The target is a class II aldolase/adducin N-terminal domain-containing protein from Gammaproteobacteria.

Target sequence: MSTEKNLRKKLAVCHHVIHYYGWDDLLATHISARLPNGNVIITPHNVTFDKVNKKNIVTITPNGEIVSDNGYKVMPQAANIHLETYNARKNINAIIHTHSKYAVILSSLECGMQFTNQQSLRFYDDISYHHYDGLALDNEGKAIAASLGEKNSMMILDNHGIITTAESIEKAIYKHYYFEKAIEIEVKTLATGQKIRQIPQEICKKTAAQFARINTCHLEFEVFKTLTKKYR

Starting minibinder, the first template: LLEALRSGSPSARRAAEIVEKFHQRHKHQSLSSLGDEEAIRAKFRRFYENLGGDPKNEEIAFRAFLELMREYAK

Co-folded model of the target and the binder:
């Protein structure tokens, strides 16, 4: 099986996972992976996530030229955001963008992620924020990549949603799943209006380091494949 | 620097409030993960302007934010 064919299958699973959890938003969300040759496979425009498959995923060059011969196109602003991020960060090989309900809610709060629970500590000192500057129709990708910076892998796009980046498809969907769950818990915690038990900074750092040593994303990927089998 | 803003004019007190909000968002980040100083300043300026900060207090407010970040990291 070719490297691209294998990665197309994995990326299709990721679309099905996002749809399974209801984190997609009709035709507006997009995910991608970078191939070893530098080309990018990405969500086809005008296809809902449950209908994405290895055949309709689009391949583009680093300059945005469509090189797959399957008749599908890519949303231009998605291509811009993903390609500029890949260009800025050589260790990123997968990107997931959603604007699910709780992601949008948290992105609308001035306080940002407050790391109130164990679920969120995976992302301690790993979240960048990008200001809202309208719809991303005018080549916002460089600004988004600049906001991500050189070290962080996760983004909150103010008033908009979130981005997950990772070195592999399996790691990206693993991180995205836990980020979406942590965000929901955080939003619901904040909504109680009650005094929140704080986790000391040193325990936050310790716990984040413990999560970094755990490398099970391949196991979670197999679970995701099973949960989403009906979409294939 | 934050104390000076808190004890100052209405525009200085507003600047202090904005610094505290920006710090609440970012206190969990190391300065290196937040970016180089130019990148941090650009992020702060946009946040500060969006919340109605007086331009005359922006530089002092930014320096106050950096002090808070360094003290929190201890």
């Amino acid at each position: 099986m070719s490297t691209e064919k294998n990665l197309r299958k994995k990326l299709a699973v990721c679309h099905h996972v996002i749809h399974y959890y209801g984190w997609d938003d009709l035709l507006a969300t997009h995910i991608s992976a970078r191939l070893p040759n530098g080309n990018v496979i990405i969500t086809p425009h005008n296809v809902t996530f449950d209908k994405v498959n290895k055949k309709n995923i689009v391949t583009i060059t680093p300059n945005g030229e469509i090189v797959s011969d399957n008749g599908y196109k890519v949303m231009p602003q998605a291509a811009n955001i993903h390609l500029e991020t890949y260009n800025a960060r050589k260790n990123i090989n997968a990107i997931i963008h959603t604007h699910s309900k709780y992601a949008v809610i948290l992105s609308s709060l001035e306080c940002g992620m407050q790391f109130t629970n164990q679920q969120s500590l995976r992302f301690y000192d790993d979240i960048s924020y990008h200001h809202y500057d309208g719809l991303a129709l005018d080549n916002e990708g460089k600004a988004i990549a600049a906001s991500l910076g050189e070290k962080n892998s996760m983004m909150i796009l103010d008033n908009h949603g979130i981005i997950t980046t990772a070195e592999s498809i399996e790691k990206a969907i693993y991180k995205h799943y836990y980020f979406e769950k942590a965000i929901e818990i955080e939003v619901k915690t904040l909504a109680t209006g009650q005094k929140i038990r704080q986790i000391p900074q040193e325990i936050c750092k310790k716990t984040a380091a413990q999560f970094a040593r755990i490398n099970t994303c391949h196991l979670e990927f197999e679970v995701f494949k099973t949960l989403t089998k009906k979409y294939r | 620097l934050l104390e000076a803003l808190r004890s100052g004019s209405p525009s200085a007190r507003r600047a202090a409030e904005i610094v505290e909000k920006f710090h609440q968002r970012h206190k969990h980040q190391s300065l290196s993960s937040l970016g180089d100083e130019e990148a941090i300043r650009a992020k702060f300026r946009r946040f500060y302007e969006n919340l109605g900060g007086d331009p005359k207090n922006e530089e002092i407010a930014f320096r106050a934010f950096l002090e808070l970040m360094r003290e929190y990291a201890k």

All structures and binding outcomes here are computed predictions, with no experimental measurements behind them.

## Trial 1

Carrying Lys21Glu and Leu51Phe, the binder is predicted to bind far worse than the template. No reliable bound arrangement emerges. In the template, Lys21 on helix 2 forms a salt bridge with target Glu110, which Leu51 on helix 3 just grazes. A glutamate at 21 plausibly turns attraction into repulsion, though the bulkier Phe51 may contribute.

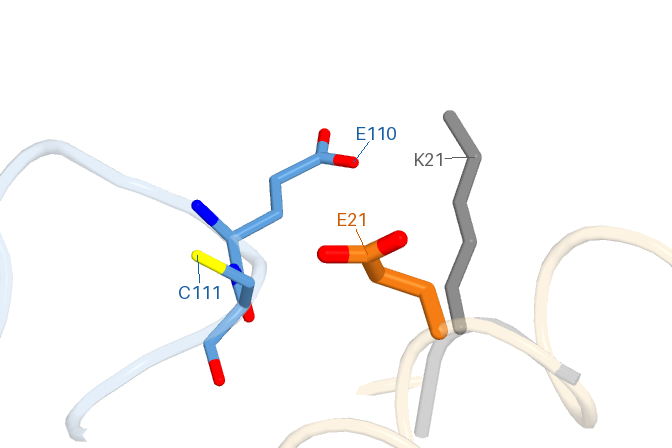
Lys21Glu beside target Glu110 and Cys111, with the old side chain gray, the new one orange and target residues blue. The close-ups each come from a single predicted structure, whose polar contacts are dashed; the text counts only contacts that most of the models share.

## Trial 2

With Gln24Gly, Lys43Gln, Leu51Met and Ala73Phe, the modelled interface is likely worse than the template's. On helix 2, Gly24 keeps the backbone hydrogen bond to target Gln114 but has no side chain to rest against Cys111. On helix 3, Gln43 loses lysine's hydrogen bond to the backbone of target Ser147, and Met51 stays peripheral. These losses, perhaps with glycine's tendency to loosen helices, seem to outweigh Phe73's new packing against target Gln201 and Lys205 and a new backbone bond between binder His28 and target Asp125.

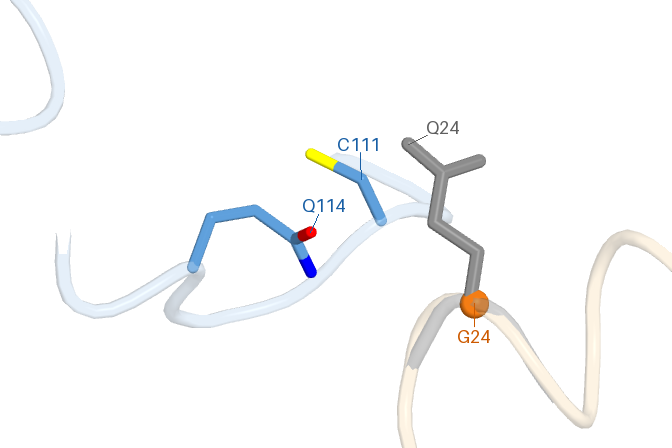
Gln24Gly beside target Cys111 and Gln114.

## Trial 3

The binder bearing Arg25His and Ser32Ala is expected to engage the target far less tightly than the template does. Its placement becomes uncertain. The template's Arg25, on helix 2, hydrogen-bonds to the backbone of target Leu109 and Glu110, lies against Tyr129 and pairs with Asp158. Histidine, shorter and mostly neutral, probably cannot do all this. Ala32 also lacks the hydroxyl with which the loop serine can bond to target Lys151, so the blame may be shared.

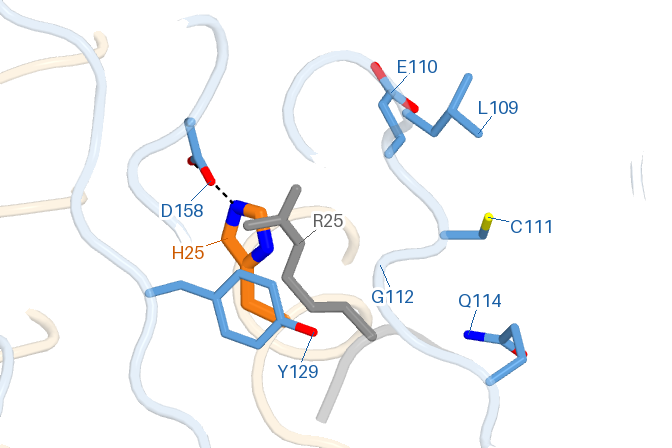
Arg25His among target Leu109, Glu110, Tyr129 and Asp158.

## Trial 4

Carrying Gln29Asn and Arg46Glu, the binder is predicted to bind about like the template, which stays in place. In the binder's loop, the shorter amide of Asn29 still reaches the backbone of target Ile127. On helix 3, Glu46 hydrogen-bonds to target His131 and leans on it as arginine did, suggesting that positive charge is dispensable there. Binder His28 gains a backbone bond with target Asp125, without evident net benefit.

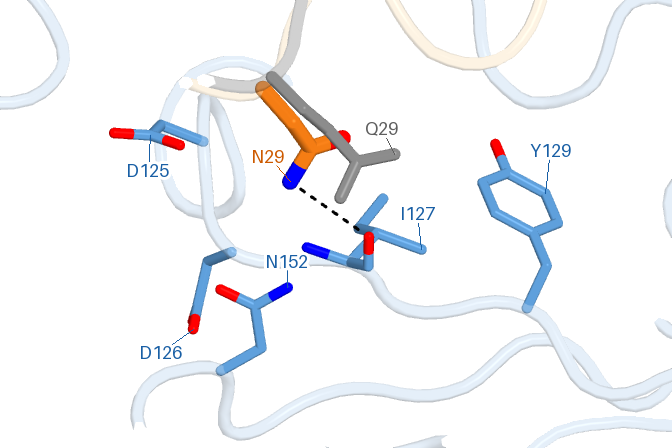
Gln29Asn near target Asp125, Ile127 and Tyr129.

## Trial 5

For His26Tyr with Arg46Glu, the computed interface is likely worse than the template's. Tyr26 on helix 2 still sits against target Tyr129, and Glu46 holds on to target His131, but binder Ser33 loses its backbone hydrogen bond to target Asn152. Since Glu46 is tolerated in trial 4, the larger ring at 26 is the likelier cause, perhaps by shifting the neighbouring loop.

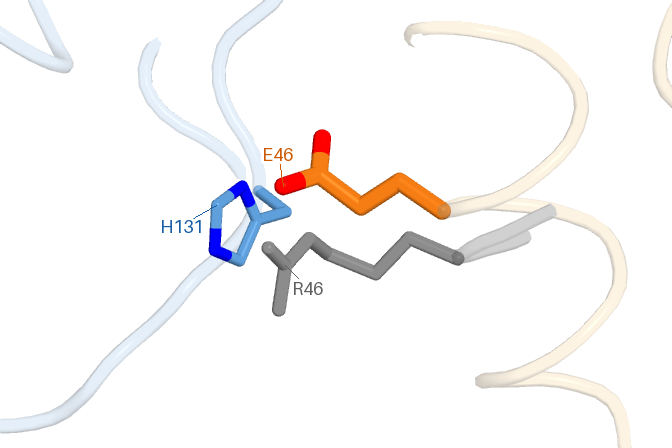
Arg46Glu beside target His131.

## Trial 6

The binder bearing Arg25Leu and Glu49Gln is predicted to engage the target far less tightly than the template does. It finds no convincing way to dock. Glu49 on helix 3 has no stable target contact to lose, which points to position 25. Leucine can supply neither arginine's side-chain hydrogen bonds nor its charge pairing with target Asp158.

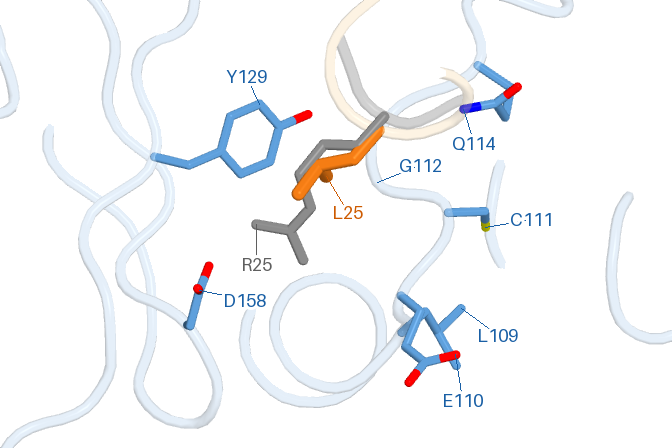
Arg25Leu among target Leu109, Glu110, Tyr129 and Asp158.

## Trial 7

Carrying Gln24Arg and Arg46Phe, the binder is predicted to bind better than the template, and both mutations go forward. Arg24 preserves the packing against target Cys111 and the backbone bond to Gln114. Phe46 gives up a hydrogen bond to target His131 but still rests against it. An aromatic ring may suit that histidine, but no new contact explains the gain, and neither mutation can be credited alone.

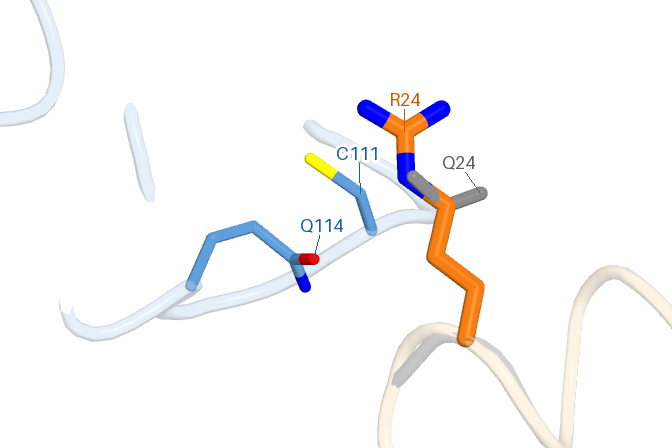
Gln24Arg beside target Cys111 and Gln114.

## Trial 8

With Lys21Arg, Arg25Phe, Ser33His and Ala73Leu, the modelled interface is likely far worse than the template's. The complex is too uncertain to read new contacts from. Arg21 keeps its positive charge, and position 73 on helix 4 is marginal in the template. The stronger suspects are Phe25, which cannot reproduce arginine's polar network, and His33, which replaces a small loop residue bonded to target Asp125.

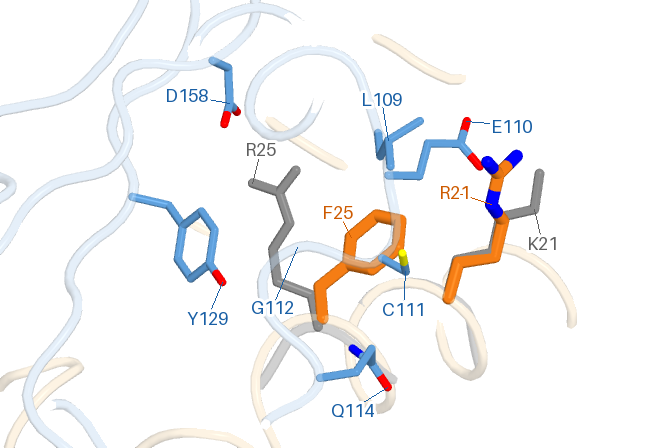
Arg25Phe and Lys21Arg, laid onto the template's pose, near target Glu110, Tyr129 and Asp158.

## Trial 9

The binder bearing Lys21Met, Arg24Tyr, His26Arg and His28Met is expected to engage the target far less tightly than the template does. No dependable binding mode appears. Met21 cannot form the salt bridge with target Glu110, and the binder loses two rings: His26 against target Tyr129, and His28 against target Gln114, Phe115 and Tyr124. With position 24 also altered, the causes cannot be separated.

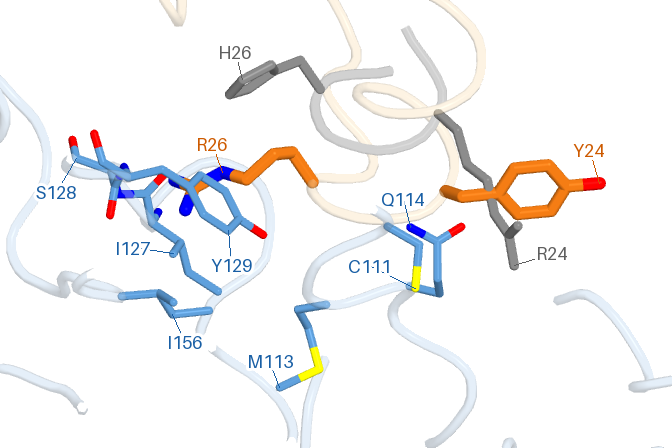
Arg24Tyr and His26Arg, laid onto the template's pose, near target Cys111, Gln114 and Tyr129.

## Trial 10

Carrying Gln29Ala, Ser30Leu, Phe46Arg and Asn50Arg, the binder is predicted to bind far worse than the template. Its loop loses three hydrogen bonds to the target: position 29 to Ile127, the Ser30 hydroxyl to Asp125, and the Ser33 backbone to Asn152. Leu30 keeps its backbone bond but sets a nonpolar side chain against that aspartate. On helix 3, Arg46 still touches target His131, while Arg50 adds packing there, a bond to the Tyr132 backbone and a salt bridge with Asp133. These gains apparently cannot offset the loop's losses and the removal of Phe46.

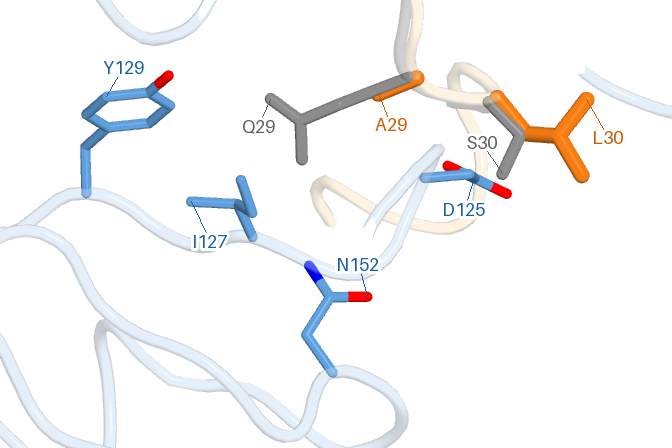
Ser30Leu and Gln29Ala near target Asp125, Ile127 and Asn152.

## Trial 11

For Phe47Leu with Leu51Val, the computed interface is likely worse than the template's. Both helix 3 residues only brush target Glu110, and their smaller replacements lose even that. Such faint contacts explain little, so the cost may lie in the binder's own packing.

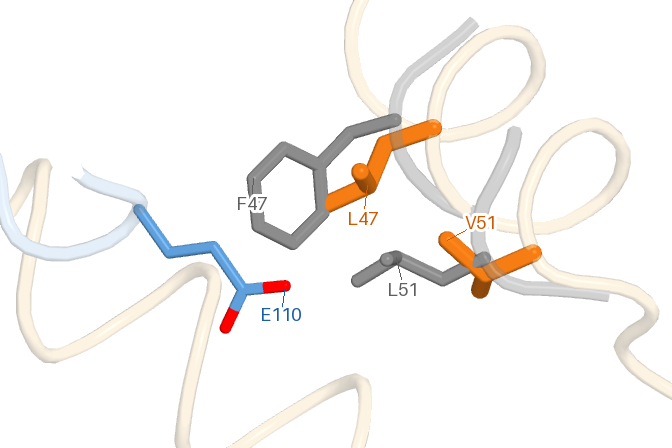
Leu51Val and Phe47Leu near target Glu110.

## Trial 12

The binder bearing His28Phe and Gln29Asn is predicted to engage the target more tightly than the template does, and it becomes the new template. Phe28 gives up histidine's hydrogen bond to the backbone of target Gln114, stays nestled against Gln114, Phe115 and Tyr124, and gains a backbone-to-backbone bond with Asp125. Asn29 keeps the bond to target Ile127. The Asp125 bond also appears in trials 2 and 4 without a net gain, so a less polar ring among aromatic neighbours may matter more, although Phe28 is not tested alone.

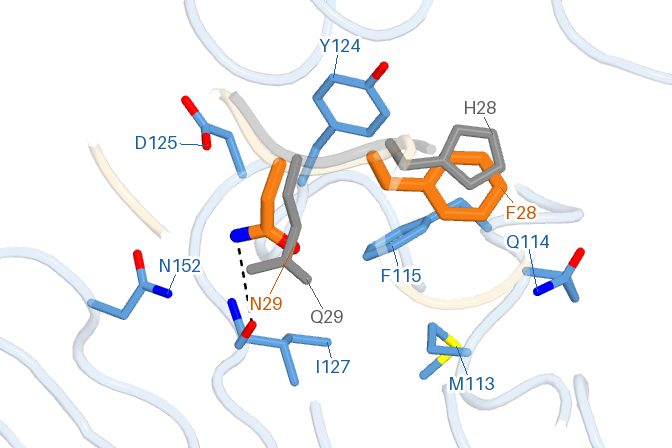
His28Phe and Gln29Asn among target Gln114, Phe115, Tyr124, Asp125 and Ile127.

## Trial 13

Carrying Arg24Thr and Asn29His, the binder is predicted to bind far worse than the template. Thr24 retains the contacts with target Cys111 and Gln114. His29 still bonds to target Ile127 but now presses against Asp125, which loses its backbone bond with binder Phe28. The ring may crowd the loop and threonine may weaken helix 2, but the contact changes look modest for so large a drop.

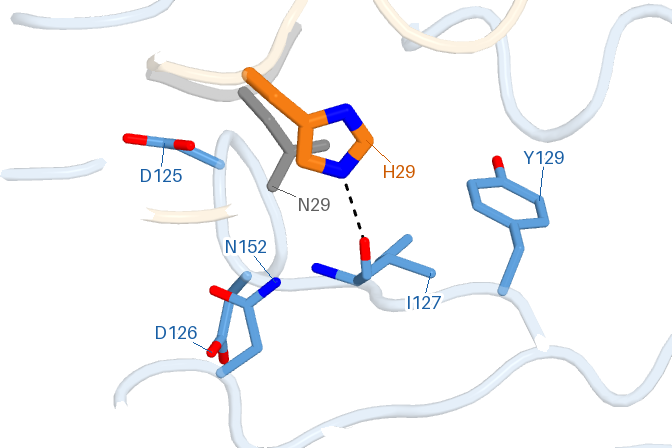
Asn29His near target Asp125, Asp126 and Ile127.

## Trial 14

With Ala4Glu, His23Phe, Asn50Arg and Tyr72His, the modelled interface is likely better than the template's, and all four mutations go forward. Arg50 hydrogen-bonds to the backbone of target Tyr132, whereas asparagine made no lasting contact. His72 on helix 4 preserves the packing and backbone bond with target Gln201. Glu4 on helix 1 and Phe23 on helix 2 stay off the interface. Arginine's longer reach is a plausible explanation, but its effect is not isolated.

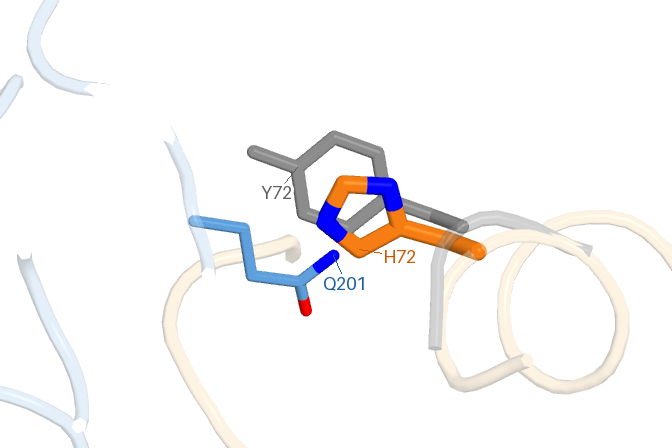
Tyr72His beside target Gln201.

## Trial 15

The binder bearing His26Tyr and Asn29Trp is expected to engage the target far less tightly than the template does. It cannot be placed with confidence. Tryptophan is probably too bulky where Asn29 bonds to the backbone of target Ile127. Tyr26, replacing the histidine against target Tyr129, is already suspect from trial 5.

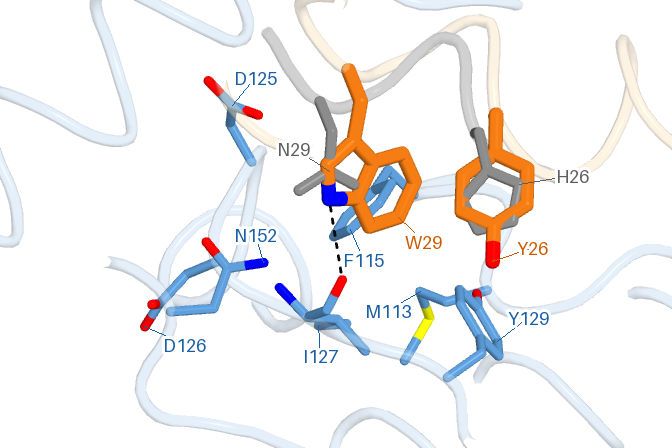
Asn29Trp and His26Tyr near target Asp125, Ile127 and Tyr129.

## Trial 16

Carrying Arg25Met, His26Arg, Phe28Ala and Asn29Tyr, the binder is predicted to bind far worse than the template. No trustworthy complex results. Met25 has no charge for target Asp158, Ala28 has no ring for target Phe115 and Tyr124, and positions 26 and 29 both grow larger. Any of these could contribute.

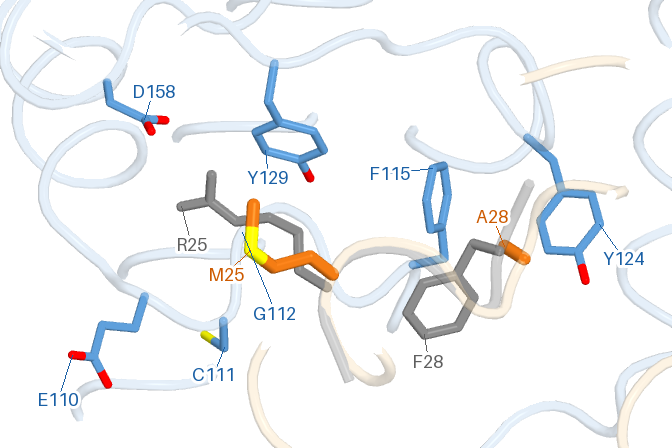
Arg25Met and Phe28Ala, laid onto the template's pose, near target Phe115, Tyr124, Tyr129 and Asp158.

## The design and its target

The best design comes from trial 14 and is predicted to bind far better than the start, with a confidently modelled interface. It carries Ala4Glu, His23Phe, Gln24Arg, His28Phe, Gln29Asn, Arg46Phe, Asn50Arg and Tyr72His.

Final sequence: LLEELRSGSPSARRAAEIVEKFFRRHKFNSLSSLGDEEAIRAKFRFFYERLGGDPKNEEIAFRAFLELMREHAK

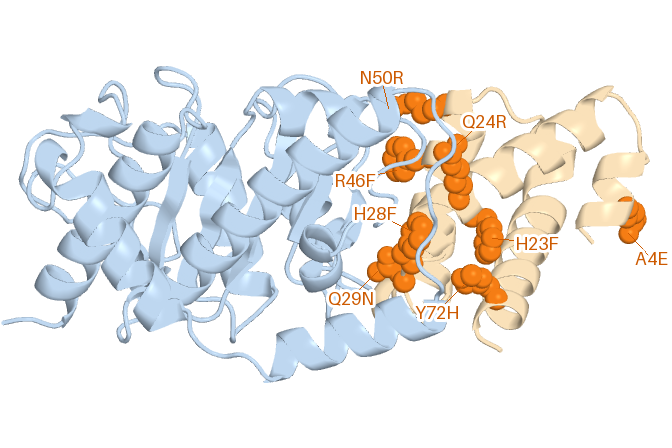
The final complex, with the target pale blue, the binder pale orange and side chains that differ from the start as orange spheres.

The predictions favor an interface carried by helix 2 and the following loop. On that helix, they favor Arg25 for target Asp158, Tyr129 and the Leu109 and Glu110 backbone, Lys21 for target Glu110, a long side chain at 24 against target Cys111, and His26 against target Tyr129. In the loop, they favor phenylalanine at 28 beside target Phe115 and Tyr124, an amide at 29 for the backbone of target Ile127, and serines at 30, 32 and 33 for target Asp125, Lys151 and Asn152. Binder Lys43, Phe46, Arg50 and His72 add support at target Ser147, His131, Tyr132 and Gln201, respectively.

Because the mutations come in groups, the cautions are inferences. The predictions argue against replacing the binder's Arg25, reversing the charge at 21, putting glycine or threonine at 24, enlarging 26, removing the ring at 28, placing a ring at 29, stripping hydrogen-bonding groups from loop positions 29 to 33, or shrinking Phe47 and Leu51 together.